The target is the bacterial mRNA interferase toxin YafQ.

Target sequence: MRTIEYSTRFKKDYKRESKGQYRKTLDADLEAVLSLLLSDTPLPTKYKDHILIGNWGNYRECHIKPDLLLIYQLPDENTLSLARLGSHSELFS

Starting binder sequence: LSKFYKRVTKIFIRFLFKFMREYENDNEEVLNRALIRAANIFLKIAYKENKEYEKKGIKEVSEEEVKELSELYAKILSEVYAEELEEEKKKNQ

A model of the two together, with the target as the first chain:
């Protein structure tokens, strides 16, 4: 089982989203995805999990909700590293 | 086997959410060290308990036992985090 790390930016993203439009469901939806990632279970297709390119090389992105994205990394076999959480416009615009 | 590890994983995730909400820190490294140390201590205890259950043929852990494990992890994490903060303060002297 992997251990979780997170960036200072992810913490800020999480706090913002926990007060936002998804505040009632965020923890449950995020927990479901993190549980799968920690156990190395492939994410179901609905999460649209994929590798990012360019400046985000070696990071992955999945859709917690249609417009709520988790950007994360698997830097080694024992670690899950959380990078960003937010809408597409929040993270890429 | 997998049911036990799924419950342990949920405990880690829910505690991470609580930590991100409650602790403002400039010491992301301190928090990550505390999470890793606490996880290792807790997993050793939980693994020993799970081995005893397997010897007795017990397949399921009760909801009360899950609650007790959650409280144990919370206590371990709080104690380890306090220790890591104190060690960090000593380095700055």
């Amino acid at each position: 089982m992997r251990t979780i790390e997170y960036s200072t930016r992810f913490k800020k993203d999480y706090k913002r989203e926990s007060k936002g439009q998804y505040r009632k469901t965020l923890d449950a939806d995020l927990e479901a995805v993190l549980s799968l990632l920690l156990s190395d279970t492939p994410l179901p297709t609905k999460y649209k999990d994929h590798i990012l390119i360019g400046n985000w090389g070696n990071y992955r992105e999945c859709h917690i909700k249609p417009d709520l994205l988790l950007i994360y990394q698997l830097p080694d076999e024992n670690t899950l590293s959380l990078a960003r959480l937010g809408s597409h416009s929040e993270l890429f615009s | 086997l997998s049911k036990f590890y799924k419950r342990v994983t949920k405990i880690f995730i829910r505690f991470l959410f609580k930590f991100m909400r409650e602790y403002e820190n400039d010491n992301e490294e301190v928090l990550n060290r505390a999470l890793i140390r606490a996880a290792n201590i807790f997993l050793k205890i939980a693994y020993k308990e799970n081995k005893e259950y397997e010897k007795k043929g017990i397949k399921e852990v009760s909801e009360e036992e899950v609650k007790e494990l959650s409280e144990l992890y919370a206590k371990i994490l709080s104690e380890v985090y306090a220790e890591e903060l104190e060690e960090e303060k000593k380095k700055n002297q």

Nothing here is measured: the structures are computed, and the effect of each mutation is inferred from those predictions.

What happens when E24D shortens an acidic side chain in the binder's loop? Predicted binding is essentially unchanged. Asp24 forms the same salt bridge with the target's Lys15 as Glu24 does, so either length seems able to deliver the charge. The starting sequence remains the baseline.

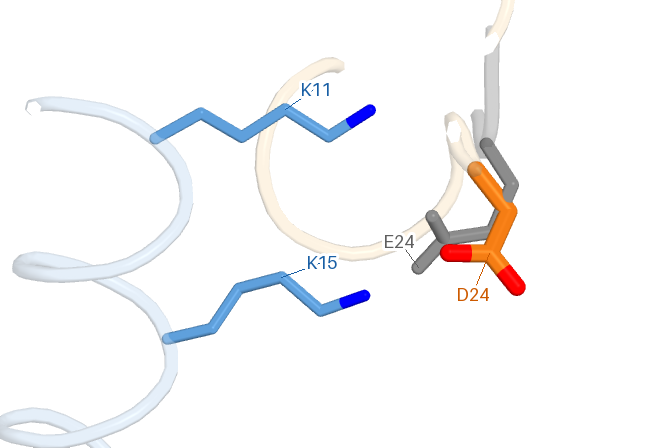
E24D near the target's Lys11 and Lys15, with the old side chain in gray, the new one in orange and target residues in blue. Only one of the repeated predictions is pictured each time, with dashes for its possible hydrogen bonds; the description keeps to bonds found in a majority of the models.

And if E28P puts a proline early in the binder's second helix? The design scores level with the baseline and is set aside. Glu28 hydrogen-bonds to the backbone of the target's Ser7 and Thr8 and to the Thr8 side chain, whereas proline only rests against Thr8. New contacts from the binder's Asn32 and Leu35 to the target's Tyr6 may offset the loss.

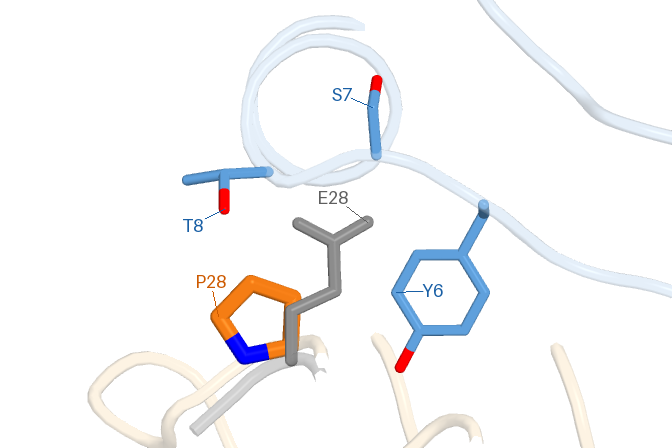
E28P beside the target's Tyr6, Ser7 and Thr8.

What does I36R do, farther along that helix? It is expected to enhance affinity, and this design becomes the baseline. Ile36 only grazes the target's Thr3 and Glu5, while the long, positive arginine forms a salt bridge with Glu5. The binder's Asp26 also pairs with the target's Lys11, and its Asn32 hydrogen-bonds to the target's Tyr6 backbone, so the benefit may be partly indirect.

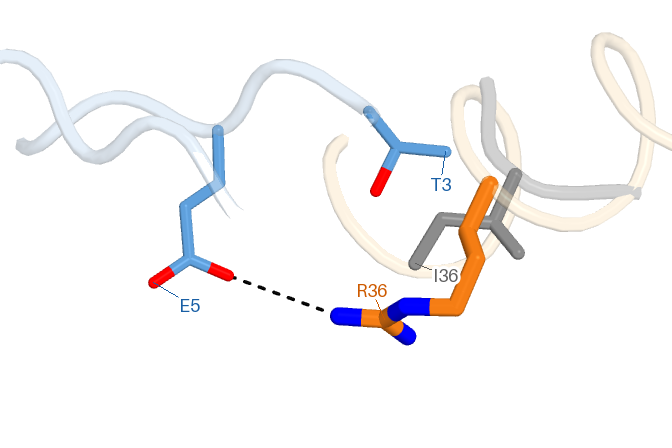
I36R with the target's Thr3 and Glu5.

How does I13G, in the first helix, compare? It is predicted to weaken binding, so isoleucine stays. Ile13 nestles against Glu31, Leu34, Ser35 and Leu38 on a target helix. Glycine has no side chain to cover that surface, and a new hydrogen bond from the binder's Thr9 to the target's Ser35 apparently cannot compensate.

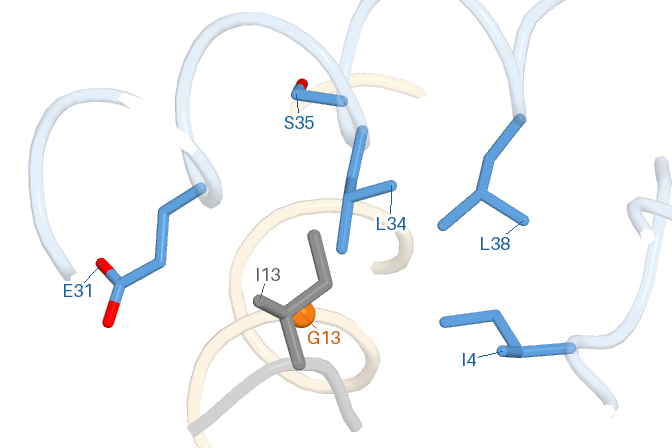
I13G facing the target's Glu31, Leu34, Ser35 and Leu38.

What comes of exchanging an amide for a nonpolar chain with N32M? The design scores below the baseline and is dropped. Methionine lies against the target's Glu5 and Tyr6 but cannot reproduce the hydrogen bond from Asn32 to the Tyr6 backbone. The salt bridge from the binder's Asp26 to the target's Lys11 disappears too, suggesting that these polar contacts outweigh the added packing.

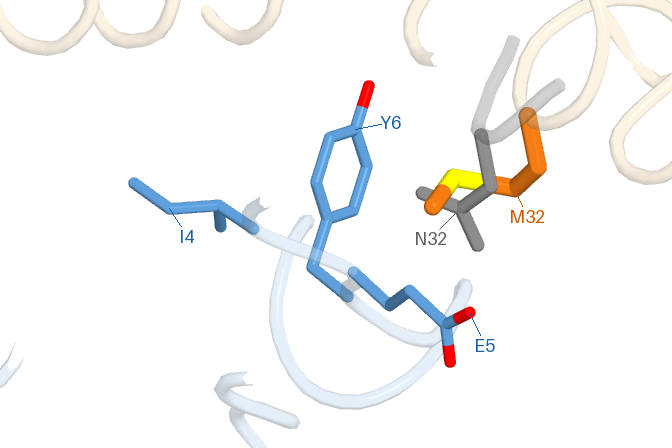
N32M alongside the target's Ile4, Glu5 and Tyr6.

What should we expect from K10V/L16S/D26L? Together these mutations are predicted to weaken binding greatly, and none is kept. Val10 gains contact with the target's Glu31, but Ser16, though it hydrogen-bonds to the target's Tyr6, gives up leucine's packing against Ile4. Leu26 has a backbone hydrogen bond to the target's Lys11 in place of a salt bridge, and the binder's Phe17, Tyr23 and Leu31 lose contacts as well. Lost burial and lost charge pairing are both plausible causes, which this design cannot separate.

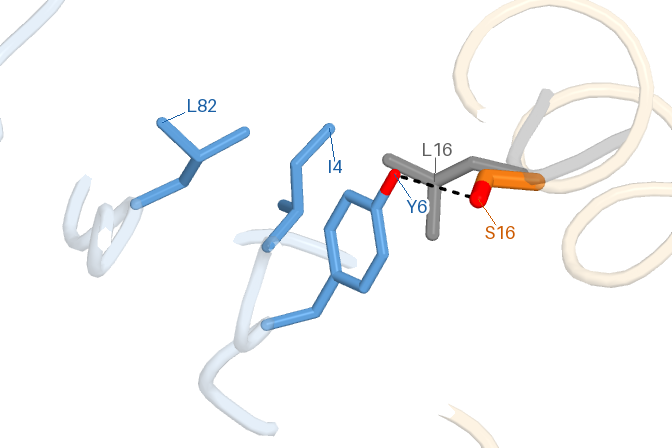
L16S among the target's Ile4, Tyr6 and Leu82.

Back at binder position 13, how does the larger side chain of I13R fare? It scores far below the baseline and is discarded. The prediction offers no reliable placement, so we cannot read off new contacts. A reasonable guess is that a long, charged residue fits poorly where isoleucine meets the target's Leu34 and Leu38, even with Glu31 nearby.

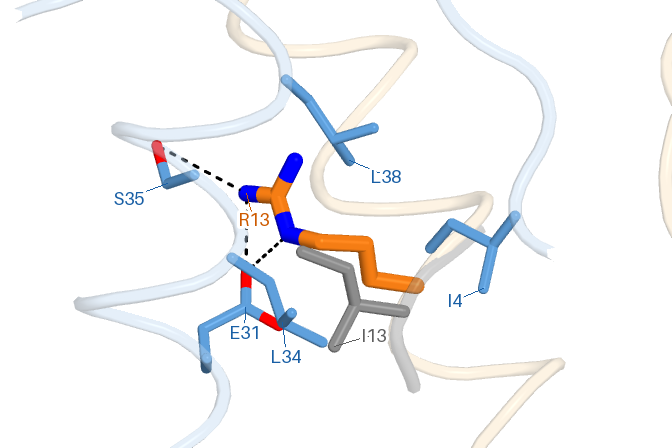
I13R and the target's Glu31, Leu34, Ser35 and Leu38.

Suppose F12Q/L31P/L35D alters both helices at once: what follows? The combination is expected to reduce affinity, and the baseline holds. Gln12 trades phenylalanine's contact with the target's Met1 for a hydrogen bond to the Ile4 backbone. Pro31 and Asp35 largely withdraw from the target's Tyr6, which both leucines touch, and the binder's Asp26 loses its salt bridge. Proline may also strain the helix, but no single mutation can be blamed.

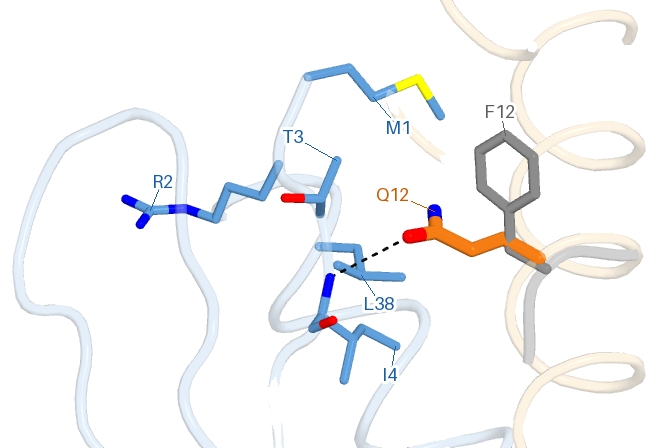
F12Q near the target's Met1, Arg2, Thr3, Ile4 and Leu38.

How much does length matter when E28D preserves the charge? This design scores below the baseline, so Glu28 stays. Aspartate still touches the target's Ser7 and hydrogen-bonds to both the backbone and side chain of Thr8, even adding some packing there. The contacts do not explain the decline.

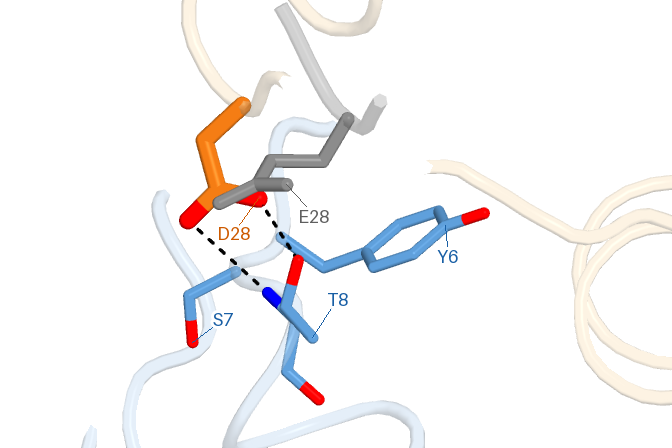
E28D next to the target's Tyr6, Ser7 and Thr8.

What about making binder position 31 polar with L31N? The mutation is predicted to strengthen binding and joins I36R in the baseline. Asn31 only brushes the target's Tyr6, while the binder's Phe19 now settles against that ring. Meanwhile the binder's Arg21 stops packing against the target's Tyr14, and its Glu24 loses the salt bridge to Lys15. The new aromatic contact may help, but this mixed picture gives no clear cause.

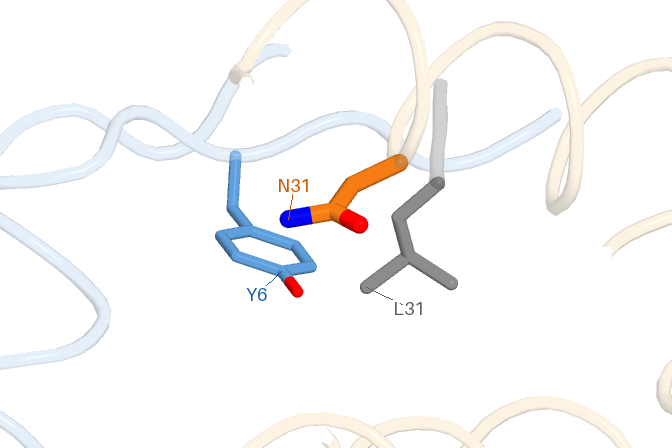
L31N beside the target's Tyr6.

Does a ring in the first helix, from T9H, make a difference? Expected affinity stays about the same, and the mutation is not carried forward. Thr9 touches the target's Ser35 and Leu38; histidine keeps Leu38 and exchanges Ser35 for Met1 and Ser39. Although the binder's Ala39 also reaches the target's Thr3, the trade appears to be even.

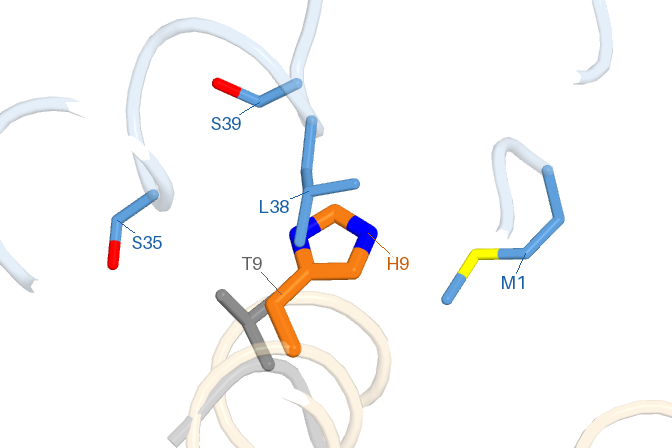
T9H with the target's Met1, Ser35, Leu38 and Ser39.

Where does F17V/D26A/R36Q land? It scores far below the baseline and is left behind. Phe17 spans the target's Tyr14, Asp27, Leu30, Glu31 and Leu34, a surface valine scarcely reaches. Ala26 loses aspartate's links to the target's Thr8 and Lys11. Gln36 hydrogen-bonds to the target's Glu5, which Arg36 only skims in this baseline. Losing the broad aromatic contact is a likely contributor, though its share is not isolated.

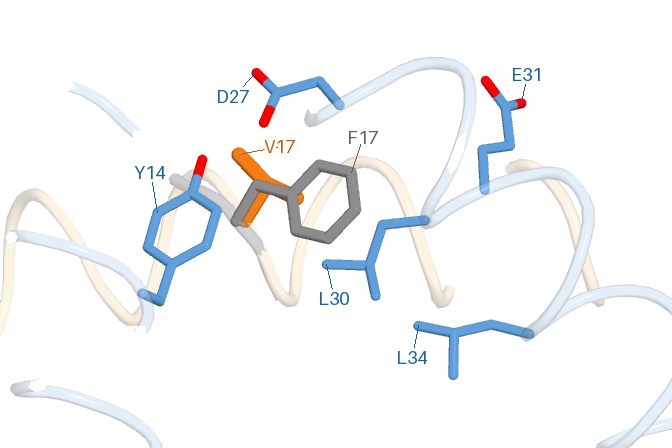
F17V facing the target's Tyr14, Asp27, Leu30, Glu31 and Leu34.

And a nearby phenylalanine, replaced through F15L? Predicted binding holds steady, and the baseline is retained. Neither side chain makes lasting contact with the target, which probably explains the tolerance. Extra packing of the binder's Asp26 and Glu28 against the target's Thr8 brings no evident advantage.

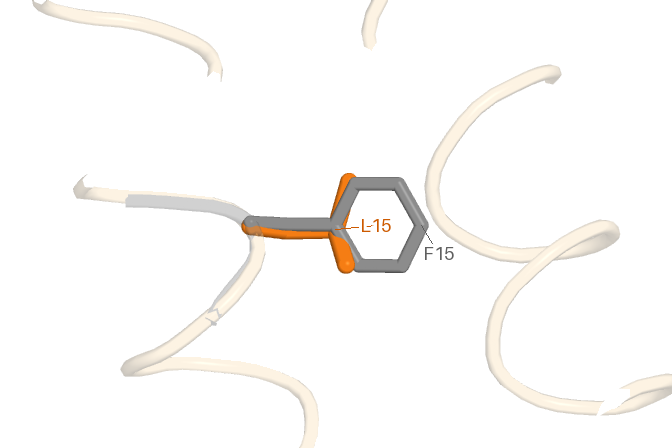
F15L, with no target residue close enough to be drawn.

What is the effect of the short, branched side chain in M20V? It is expected to reduce affinity, so methionine remains. Met20 reaches in among the target's Tyr6, Phe10, Lys11 and Tyr14, and valine keeps all but Phe10. The depth of that reach seems to matter, since contacts gained by the binder's Arg21 and Glu28 do not rescue the design.

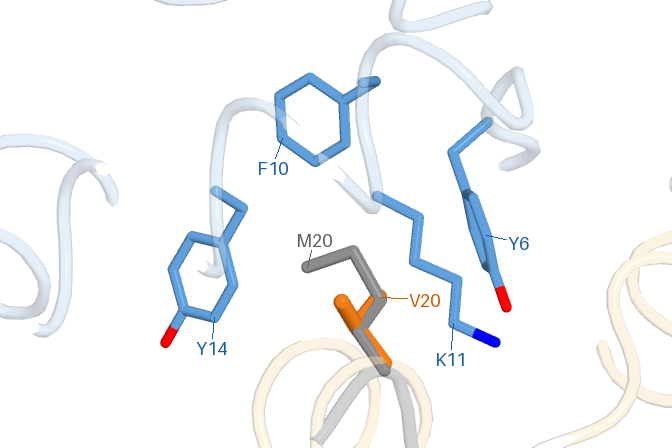
M20V among the target's Tyr6, Phe10, Lys11 and Tyr14.

How does valine do in the loop, as Y23V? The design scores above the baseline and takes its place. Binder position 23 hydrogen-bonds to the target's Lys11 through its backbone, which either residue can do. The binder's Asp26 and Glu28 now engage the target's Thr8 more fully, including a hydrogen bond from Glu28. The loop may sit better, although similar packing appears with F15L to no benefit.

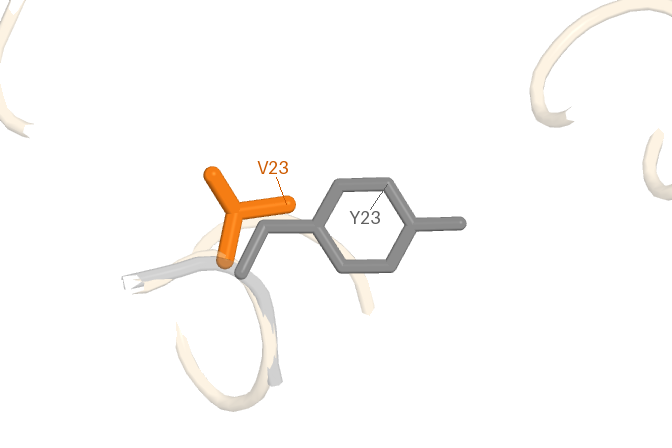
Y23V, with no target residue near enough to appear.

What does Y5F/T9I/F12L do at the beginning of the first helix? It is predicted to strengthen binding, and all three mutations enter the baseline. Phe5 keeps tyrosine's contact with the target's Met1, and Ile9 holds on to the target's Ser35 while exchanging Leu38 for Met1. The binder's Leu12 and Val8 no longer lean on Met1, and its Ala39 meets the target's Thr3. A less polar setting for Met1 may help, but the credit belongs to the set.

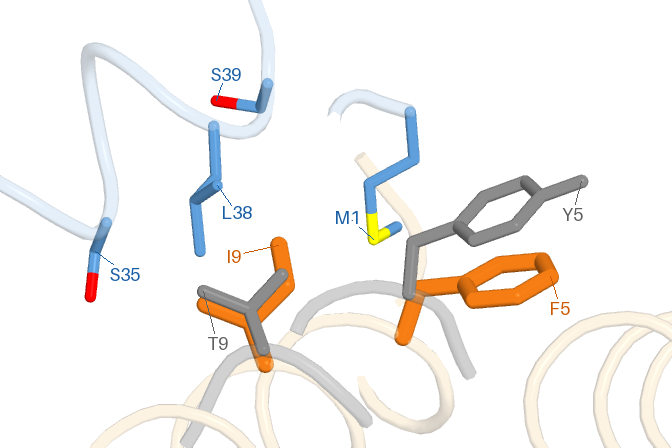
T9I and Y5F near the target's Met1, Ser35, Leu38 and Ser39.

What if L16V trims a nonpolar side chain by one carbon? The design scores on a par with the baseline, and Leu16 stays. Valine touches the target's Ile4 and Tyr6 just as leucine does, suggesting some freedom in size as long as that nonpolar contact survives.

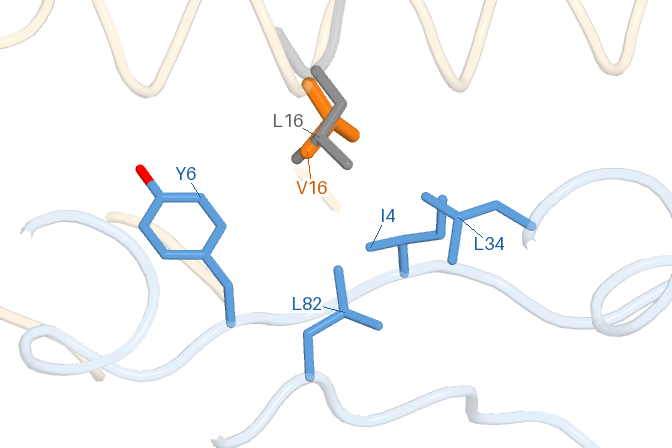
L16V with the target's Ile4, Tyr6, Leu34 and Leu82.

The best design overall carries Y5F/T9I/F12L/Y23V/L31N/I36R. It scores far above the starting binder, and its interface is predicted with confidence.

Final binder sequence: LSKFFKRVIKILIRFLFKFMREVENDNEEVNNRALRRAANIFLKIAYKENKEYEKKGIKEVSEEEVKELSELYAKILSEVYAEELEEEKKKNQ

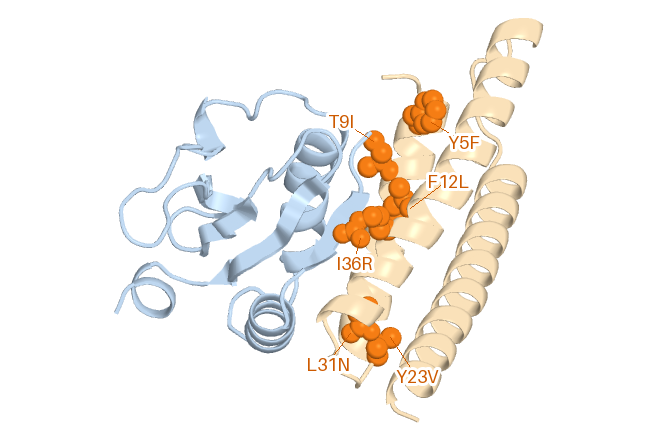
The whole final complex, with the target in pale blue, the binder in pale orange and side chains that differ from the start as orange spheres.

So what does YafQ want from a binder? The predictions favor a nonpolar face on the first helix: Ile13 against the target's Leu34 and Leu38, leucine or valine at 16 against Ile4 and Tyr6, and a long Met20 reaching Phe10. A broad aromatic at binder position 17 probably belongs with them, though it is changed only in combination. Alongside, the binder's Arg14 and Arg21, never varied, pair with the target's Glu31 and Asp27, while its Phe5 and Ile9, favored as a set with Leu12, cover the target's Met1.

In the loop and second helix, the predictions lean toward specific polar partners: Asp26 for the target's Lys11, Glu28 for its Ser7 and Thr8, and Asn32 for its Tyr6 backbone. They also favor the binder's Val23, Asn31 and Arg36, perhaps indirectly, since none of these side chains makes firm target contact in the final complex. Binder positions 15 and 24 accept conservative mutations, and 28 tolerates proline in the starting sequence.

They disfavor glycine or arginine at binder position 13, valine at 20, aspartate at 28 and methionine at 32, along with combinations that strip nonpolar packing and break the Asp26 salt bridge.